# Designing a minibinder against a SpoIIAA-like protein

The target is a SpoIIAA-like protein from Tropicimonas. Its site consists mainly of two helical stretches and the adjoining loops, with leucines and methionines bordered by polar and acidic side chains.

Target sequence: MPCPFRIHEDLHLLRVRYEGNVTLEEHRALETNIIAEPAFRVDLMRLSDCSRLTETDLGLTDFMPFLDRLQARVAGVEGRIRWAILAPSDLSYGMAHMWRSLLESSPTFDVRIFSDVEELLEFLDLDRPGMAEMLELDHGPTSA

Starting binder, 70 residues: SPHDPNYARVFVRMFRRFIPLLKDSPDPDAQELRDLYDRFVEAVKRDPDSPEAKRLAEQMLEVVRRLRRQ

A model of the two together, with the target as the first chain:
Amino acid sequence: MPCPFRIHEDLHLLRVRYEGNVTLEEHRALETNIIAEPAFRVDLMRLSDCSRLTETDLGLTDFMPFLDRLQARVAGVEGRIRWAILAPSDLSYGMAHMWRSLLESSPTFDVRIFSDVEELLEFLDLDRPGMAEMLELDHGPTSA
Amino acid sequence: SPHDPNYARVFVRMFRRFIPLLKDSPDPDAQELRDLYDRFVEAVKRDPDSPEAKRLAEQMLEVVRRLRRQ
Repeated sequence: MPCPFRIHEDLHLLRVRYEGNVTLEEHRALETNIIAEPAFRVDLMRLSDCSRLTETDLGLTDFMPFLDRLQARVAGVEGRIRWAILAPSDLSYGMAHMWRSLLESSPTFDVRIFSDVEELLEFLDLDRPGMAEMLELDHGPTSA
Repeated sequence: SPHDPNYARVFVRMFRRFIPLLKDSPDPDAQELRDLYDRFVEAVKRDPDSPEAKRLAEQMLEVVRRLRRQ
């Protein structure tokens, strides 16, 4: 499954992991499945783990409708939603940078891009012993 | 360097399919984006790590943000 996700209610966190080659169809299915979860809340903090992303055919044309729906969904949220993106490669960083830049017109999201897991966890206020393992952030390609 | 990644080549790909959709638009922002992309592709061919390639990439993002606000 190229886009596994989990909602950690106790952390108020939506975690998504992007793996391999993510297609438009898979990203649409991901969005649908997340919204259908009973635990889904529009104001969840977000962690997008792009450390296993190796390829994508997605581009600007594909992202715009998702951004429109996302921005509409959070339009009533007061305060800021923290969104951490783990993007250690040129590919993952380029996608994350475009994503963050397109969201800059919305005051709702505080989007930040990391190559380091410990800095990412500090940003989310999750820098505790064992957290990287619990959030499956220690399964990157370094084992290969 | 891991904290200064080269995203220029990724941007060439991510904009590639969008630019032809602007071909016949009379919108000045669409025309500007087409011109920026042509210059960006040439700058990336010369040196994807150059300050010019990075500057053009950021200018393209700003034009896209303007187009989205319409």

None of these binders has been made or tested, so all structures and binding effects are predictions. Each mutant is built on the current lead, the best design so far, and compared with it. Edits always name binder residues.

## Helix 3 and the front of helix 1

For R13S+E58D+V64I+R65K, we'd expect weaker binding than the starting design's. Binder S13 loses arginine's hydrogen bond to the backbone of target T56. Binder K65 keeps the salt bridge to target E104 but loses the bond to the S101 backbone, while the other edits preserve their contacts. Arginine's reach and multiple hydrogen-bond donors may matter, though neither loss is isolated.

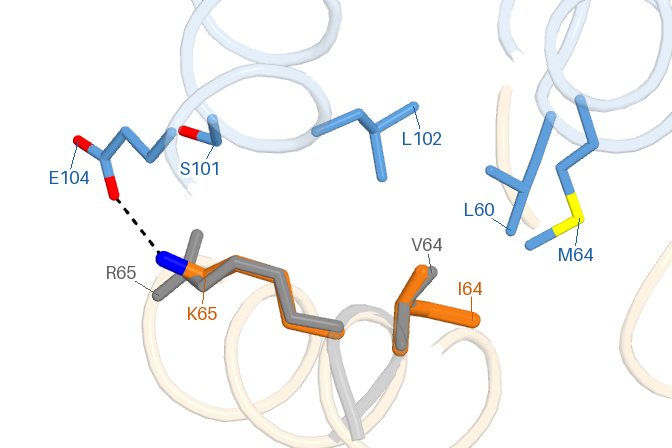
V64I and R65K near target L60, S101, L102 and E104, with old side chains gray, new ones orange and target residues blue. The close-ups each come from a single predicted structure, whose polar contacts are dashed; only those that persist from model to model count as bonds in the text.

Y7F is classed as strongly affinity-reducing in the prediction. Without its hydroxyl, the ring still lies against target Y93 and H97, and also meets G94. Elsewhere, binder R13 loses its bond to target T56, and binder L61 leaves target H97. The local contacts do not explain so large a penalty.

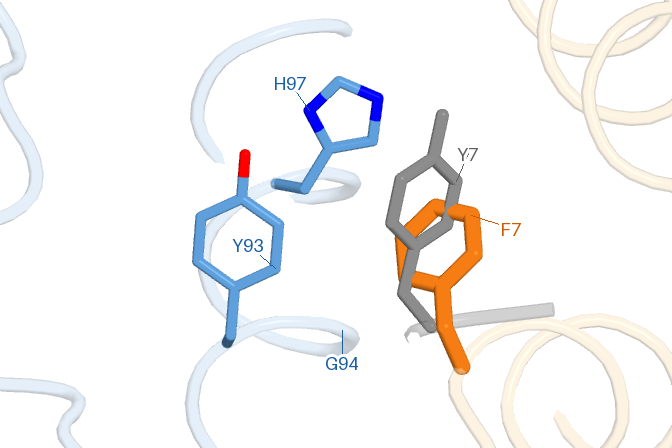
Y7F beside target Y93, G94 and H97.

P5V+M14Q+F18N appears highly detrimental to predicted binding. In the current lead, P5 rests on target D90 and Y93, M14 on target G59, F63, M95 and M98, and F18 on target L60 and M64. The mutant cannot be placed reliably, so its contacts are unknown. Polar amides plausibly suit this oily surface poorly.

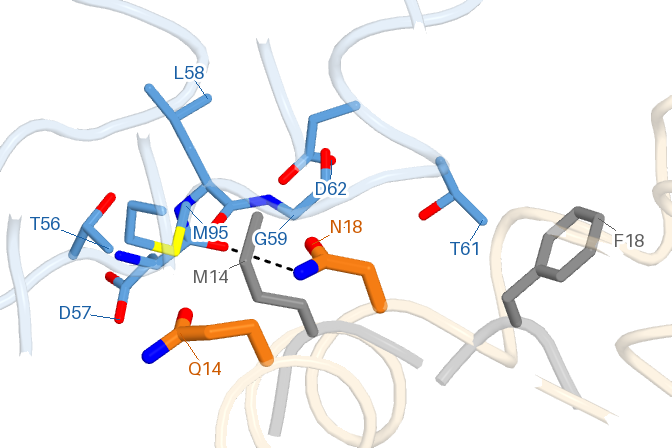
M14Q and F18N with target G59, T61, D62 and M95.

## The N-terminal loop and charged positions

With P5R+R17E+E58K, we'd expect binding on par with the current lead's. Binder R5 only grazes target D90, and binder K58 loses the hydrogen bond to target H97. Position 17 gives up a salt bridge to target D62 and a bond to the D57 backbone. These contacts seem dispensable, unless the edits offset one another.

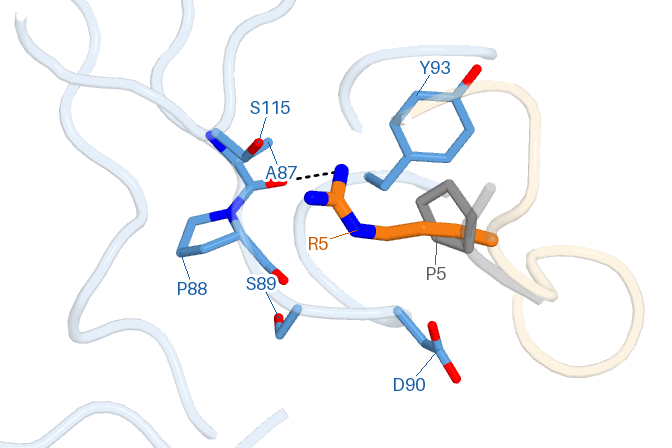
P5R near target S89, D90 and Y93.

R39Q is predicted to be affinity-neutral. Neither side chain at this helix 2 position keeps any contact with the target, which probably explains the indifference. The starting design remains the current lead.

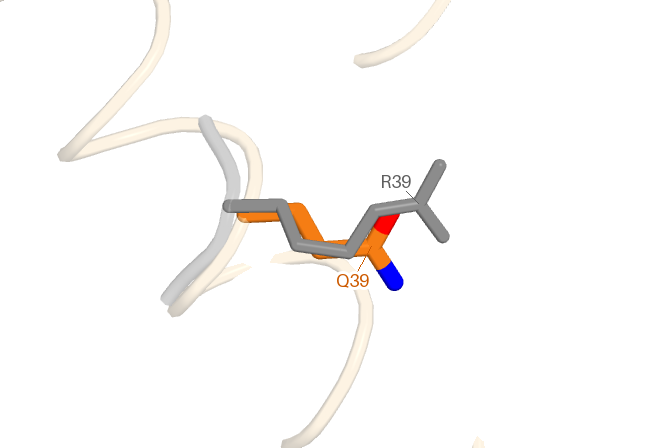
R39Q, with no target residue near enough to draw.

H3P+D4P+R17E appears beneficial to modelled binding, and becomes the current lead. Binder P4 settles against target Y93, where aspartate had no lasting contact, while position 3 stays free. Binder E17 again gives up arginine's polar bonds and just brushes target T61. Prolines restrict the backbone and may steady the loop, but no edit can be credited alone.

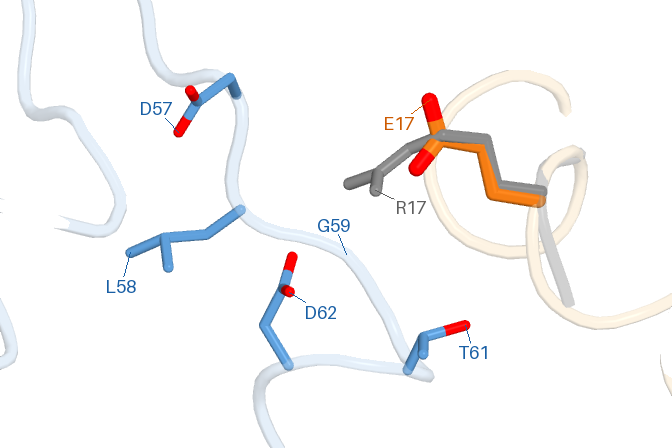
R17E near target D57, T61 and D62.

## Helix 1 and the hydrophobic patch

For V10I+M14F+E17R+V64F, we'd expect much weaker binding than the current lead's. Binder I10 keeps valine's partners, F14 adds packing against target L60, and binder F64 adds target M64. Arginine at 17 recovers its polar bonds. Three bulkier hydrophobic side chains may crowd the interface, although the contacts themselves reveal no fault.

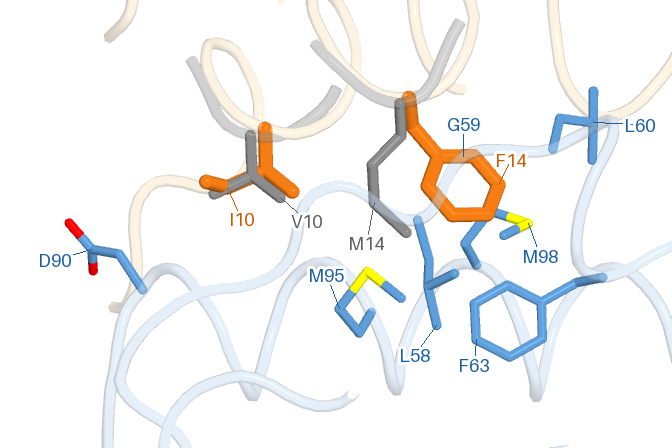
M14F and V10I among target L60, F63, D90, M95 and M98.

P5Q+F11Y+L61H is computed to be strongly affinity-reducing. Binder Q5 loses proline's packing on target S89, D90 and Y93. Binder Y11 gains hydrogen bonds to target H97 and the M98 backbone. Binder H61 bonds to target S101, but both it and binder E58 lose target H97. Burying polar groups strips them of water, a cost the new bonds may not repay.

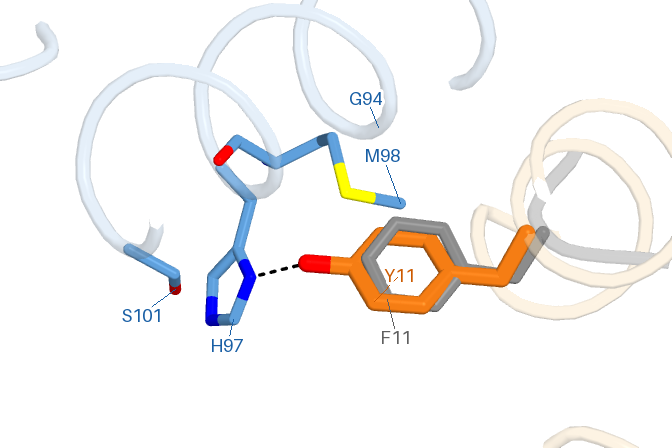
F11Y beside target G94, H97, M98 and S101.

M14L appears inconsequential for predicted binding, and is not kept. Leucine lets go of target G59 and F63 but retains M95, M98 and the backbone hydrogen bond with L60. A shorter hydrophobic side chain seems sufficient here.

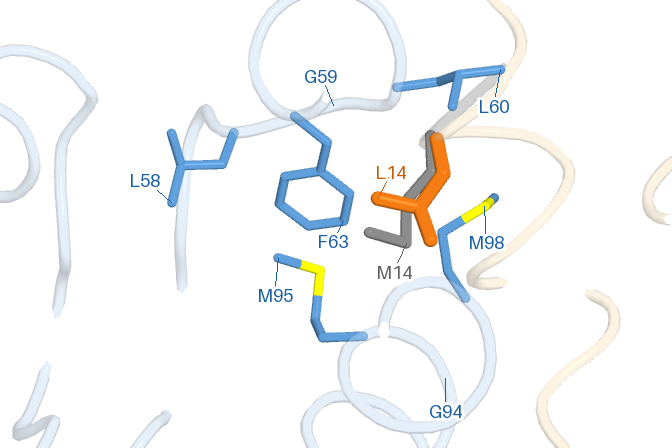
M14L among target L60, F63, M95 and M98.

## Around target Y93 and H97

We'd expect N6R+Y7S+M14A+R68W to bind far more weakly than the current lead. Binder S7 loses target Y93 and H97, and binder A14 retains only target M98 as a packing partner. Binder R6 gains contacts around target P88 and Y93, while binder W68 spreads across target M64, L67 and Q71 but forfeits the salt bridge to D68. The additions apparently cannot make up for the losses.

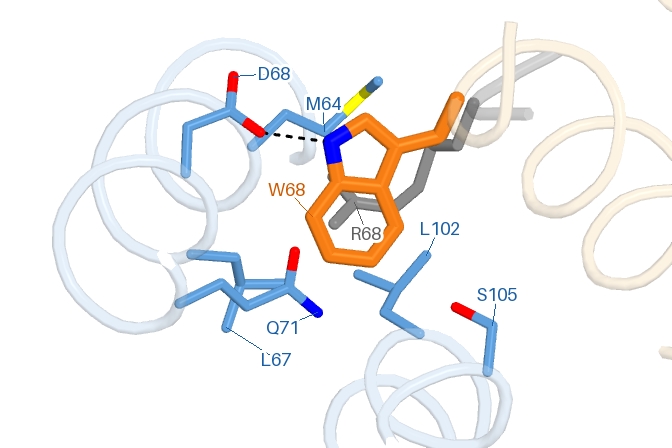
R68W near target M64, L67, D68, Q71 and L102.

P4M is classed as affinity-neutral in the prediction, so proline stays. Methionine only skims target Y93, suggesting that proline's closer contact with that ring contributes little by itself.

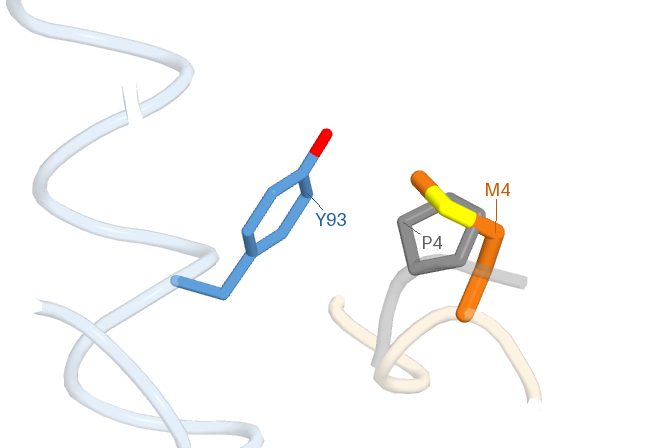
P4M beside target Y93.

F11N+R13H+E17T+L21T appears very harmful to computed binding. Binder N11 scarcely reaches the target surface that phenylalanine covers at G94, H97 and M98. Binder H13 loses a salt bridge to target E55 while adding contacts along T56 to L58. Positions 17 and 21 have little contact to lose. A polar residue at 11 is one plausible cause, but the change at 13 could also contribute.

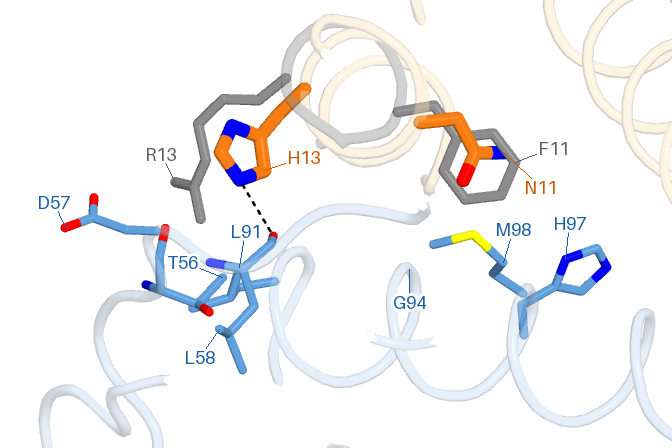
R13H and F11N with target T56, L58, G94, H97 and M98.

For F11I, we'd expect stronger binding, and this mutant becomes the current lead. Isoleucine sits only lightly against target G94 and H97 and leaves M98. Meanwhile, binder S1, P3 and P4 gain contacts with target S115, Y93 and S89, respectively, though binder P5 and M14 lose some packing. A smaller side chain that remains hydrophobic may let the binder settle differently.

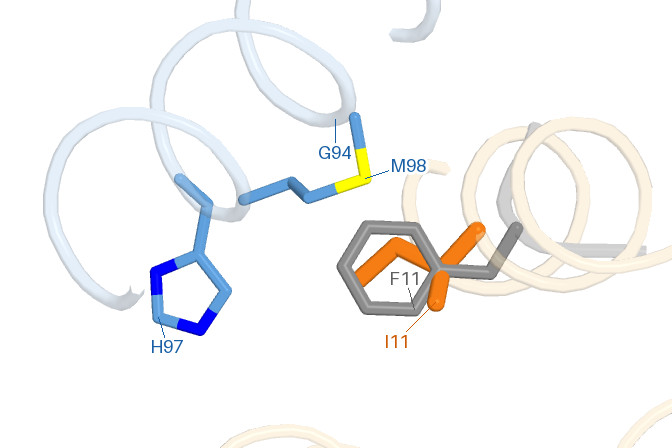
F11I beside target G94, H97 and M98.

M14L+E58N+L61F+R69A is predicted to be affinity-enhancing, and all four edits carry forward. Binder F61 adds target H97 to leucine's partners, M98 and S101. Binder N58 keeps the hydrogen bond to target H97, binder L14 still meets target M95 and M98, and position 69 stays out of contact. Since M14L alone is neutral in an earlier lead, the new ring against histidine is an attractive but unproven explanation.

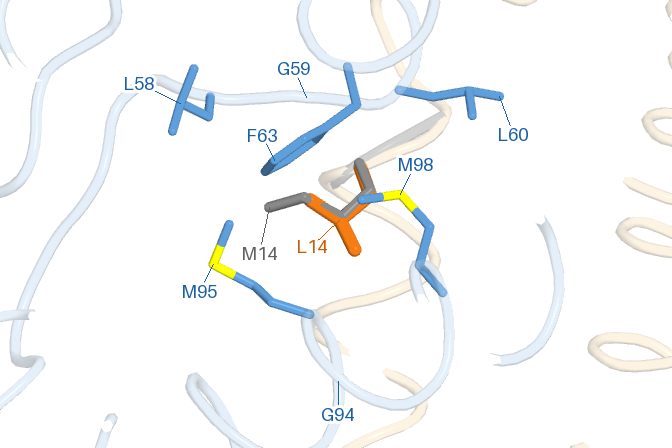
M14L with target L58, L60, M95 and M98.

## Along helix 1 to the N-terminus

L14I+E17G+F61L appears severely detrimental to predicted binding. Binder I14 adds packing on target L60, and binder G17 stays marginal at target T61. Binder L61 loses target H97, and the N-terminal loop loses contacts with target S115, Y93 and S89. Glycine and beta-branched isoleucine may also unsettle helix 1, but these effects cannot be separated.

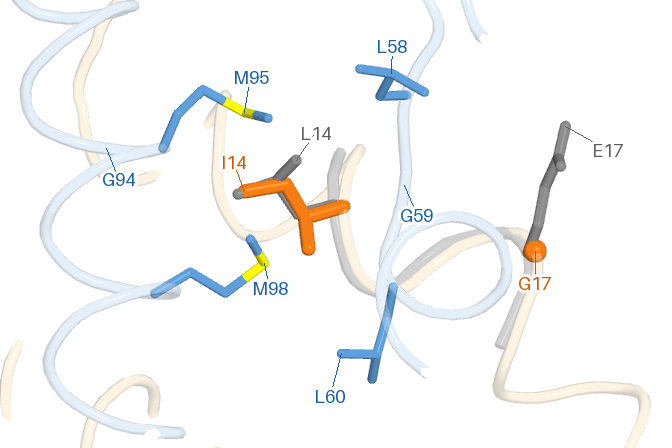
L14I and E17G near target G59, L60, M95 and M98.

For P3G+F18P+K45E, we'd expect much weaker binding than the current lead's. Binder G3 loses target Y93, and binder P18 keeps target L60 but trades M64 for T61. Position 45, on helix 2, makes no lasting contact either way. Proline lacks the amide hydrogen needed within a helix, so it may distort helix 1 as well as removing an aromatic contact.

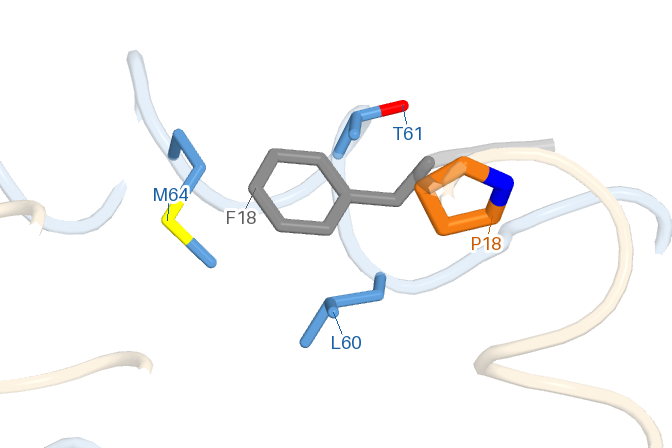
F18P beside target L60, T61 and M64.

P3F+V10F+R13F+R65S is computed to be strongly affinity-reducing, and no dependable bound arrangement emerges. In the current lead, V10 fits against target D90, L91 and G94, where phenylalanine may be too large. Serine is probably too short to replace binder R65's bonds to target S101 and E104. The other edits replace a proline resting on target Y93 and a barely engaged arginine.

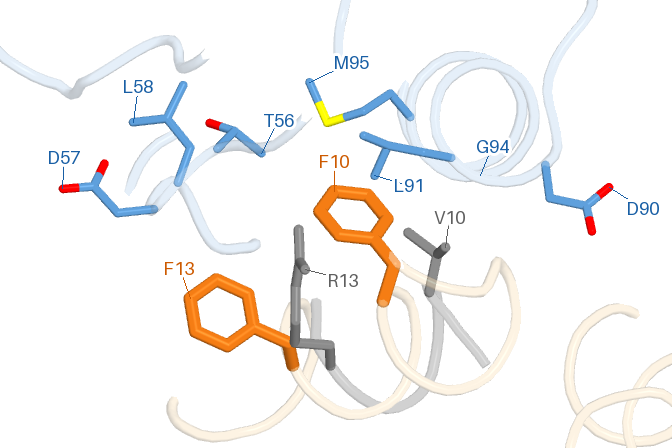
V10F and R13F near target T56, D90, L91 and G94.

S1P appears inconsequential for modelled binding, and is not adopted. Proline loses serine's hydrogen bond to target S115 and only grazes S115 and E119. A bond at a mobile chain end may be worth little.

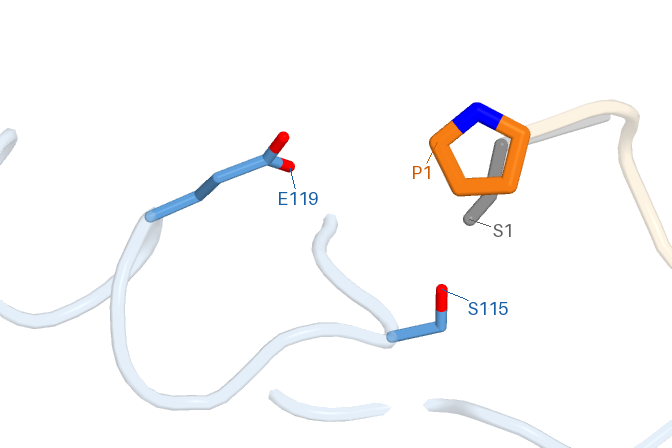
S1P near target S115 and E119.

## The whole interface

The best design carries H3P+D4P+F11I+M14L+R17E+E58N+L61F+R69A. It is predicted to bind far better than the start, with a confidently modelled interface.

Final sequence: SPPPPNYARVIVRLFREFIPLLKDSPDPDAQELRDLYDRFVEAVKRDPDSPEAKRLANQMFEVVRRLRAQ

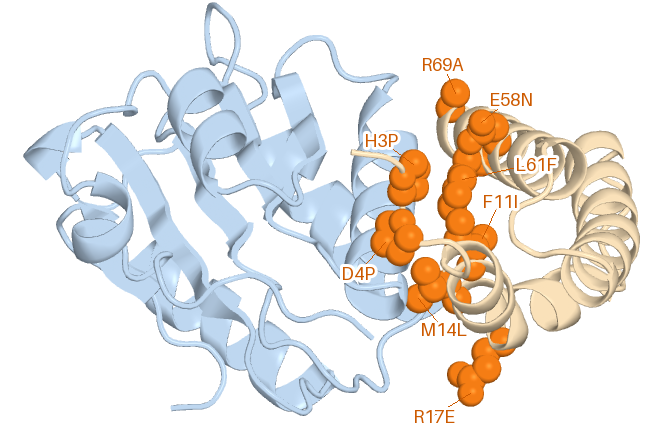
The final complex, with the target pale blue, the binder pale orange and side chains that differ from the start as orange spheres.

The predictions favor a hydrophobic face on binder helix 1: tyrosine at 7 against target Y93 and H97, compact valine at 10 by target L91 and G94, and isoleucine over phenylalanine at 11. Leucine or methionine at 14 suits target M95 and M98, and phenylalanine at 18 covers target L60 and M64.

On helix 3, they favor phenylalanine at 61 against target H97 and M98, with arginines at 65 and 68 pairing with target E104 and D68. A proline-rich N-terminal loop lies along target Y93, while the salt bridge from position 17 seems optional.

The predictions disfavor removing the hydroxyl at 7. Less certainly, because these edits come in groups, they disfavor polar side chains on the hydrophobic face, aromatic bulk at 10 or 14, and glycine or proline within helix 1. Fit appears to matter more than simply adding contacts.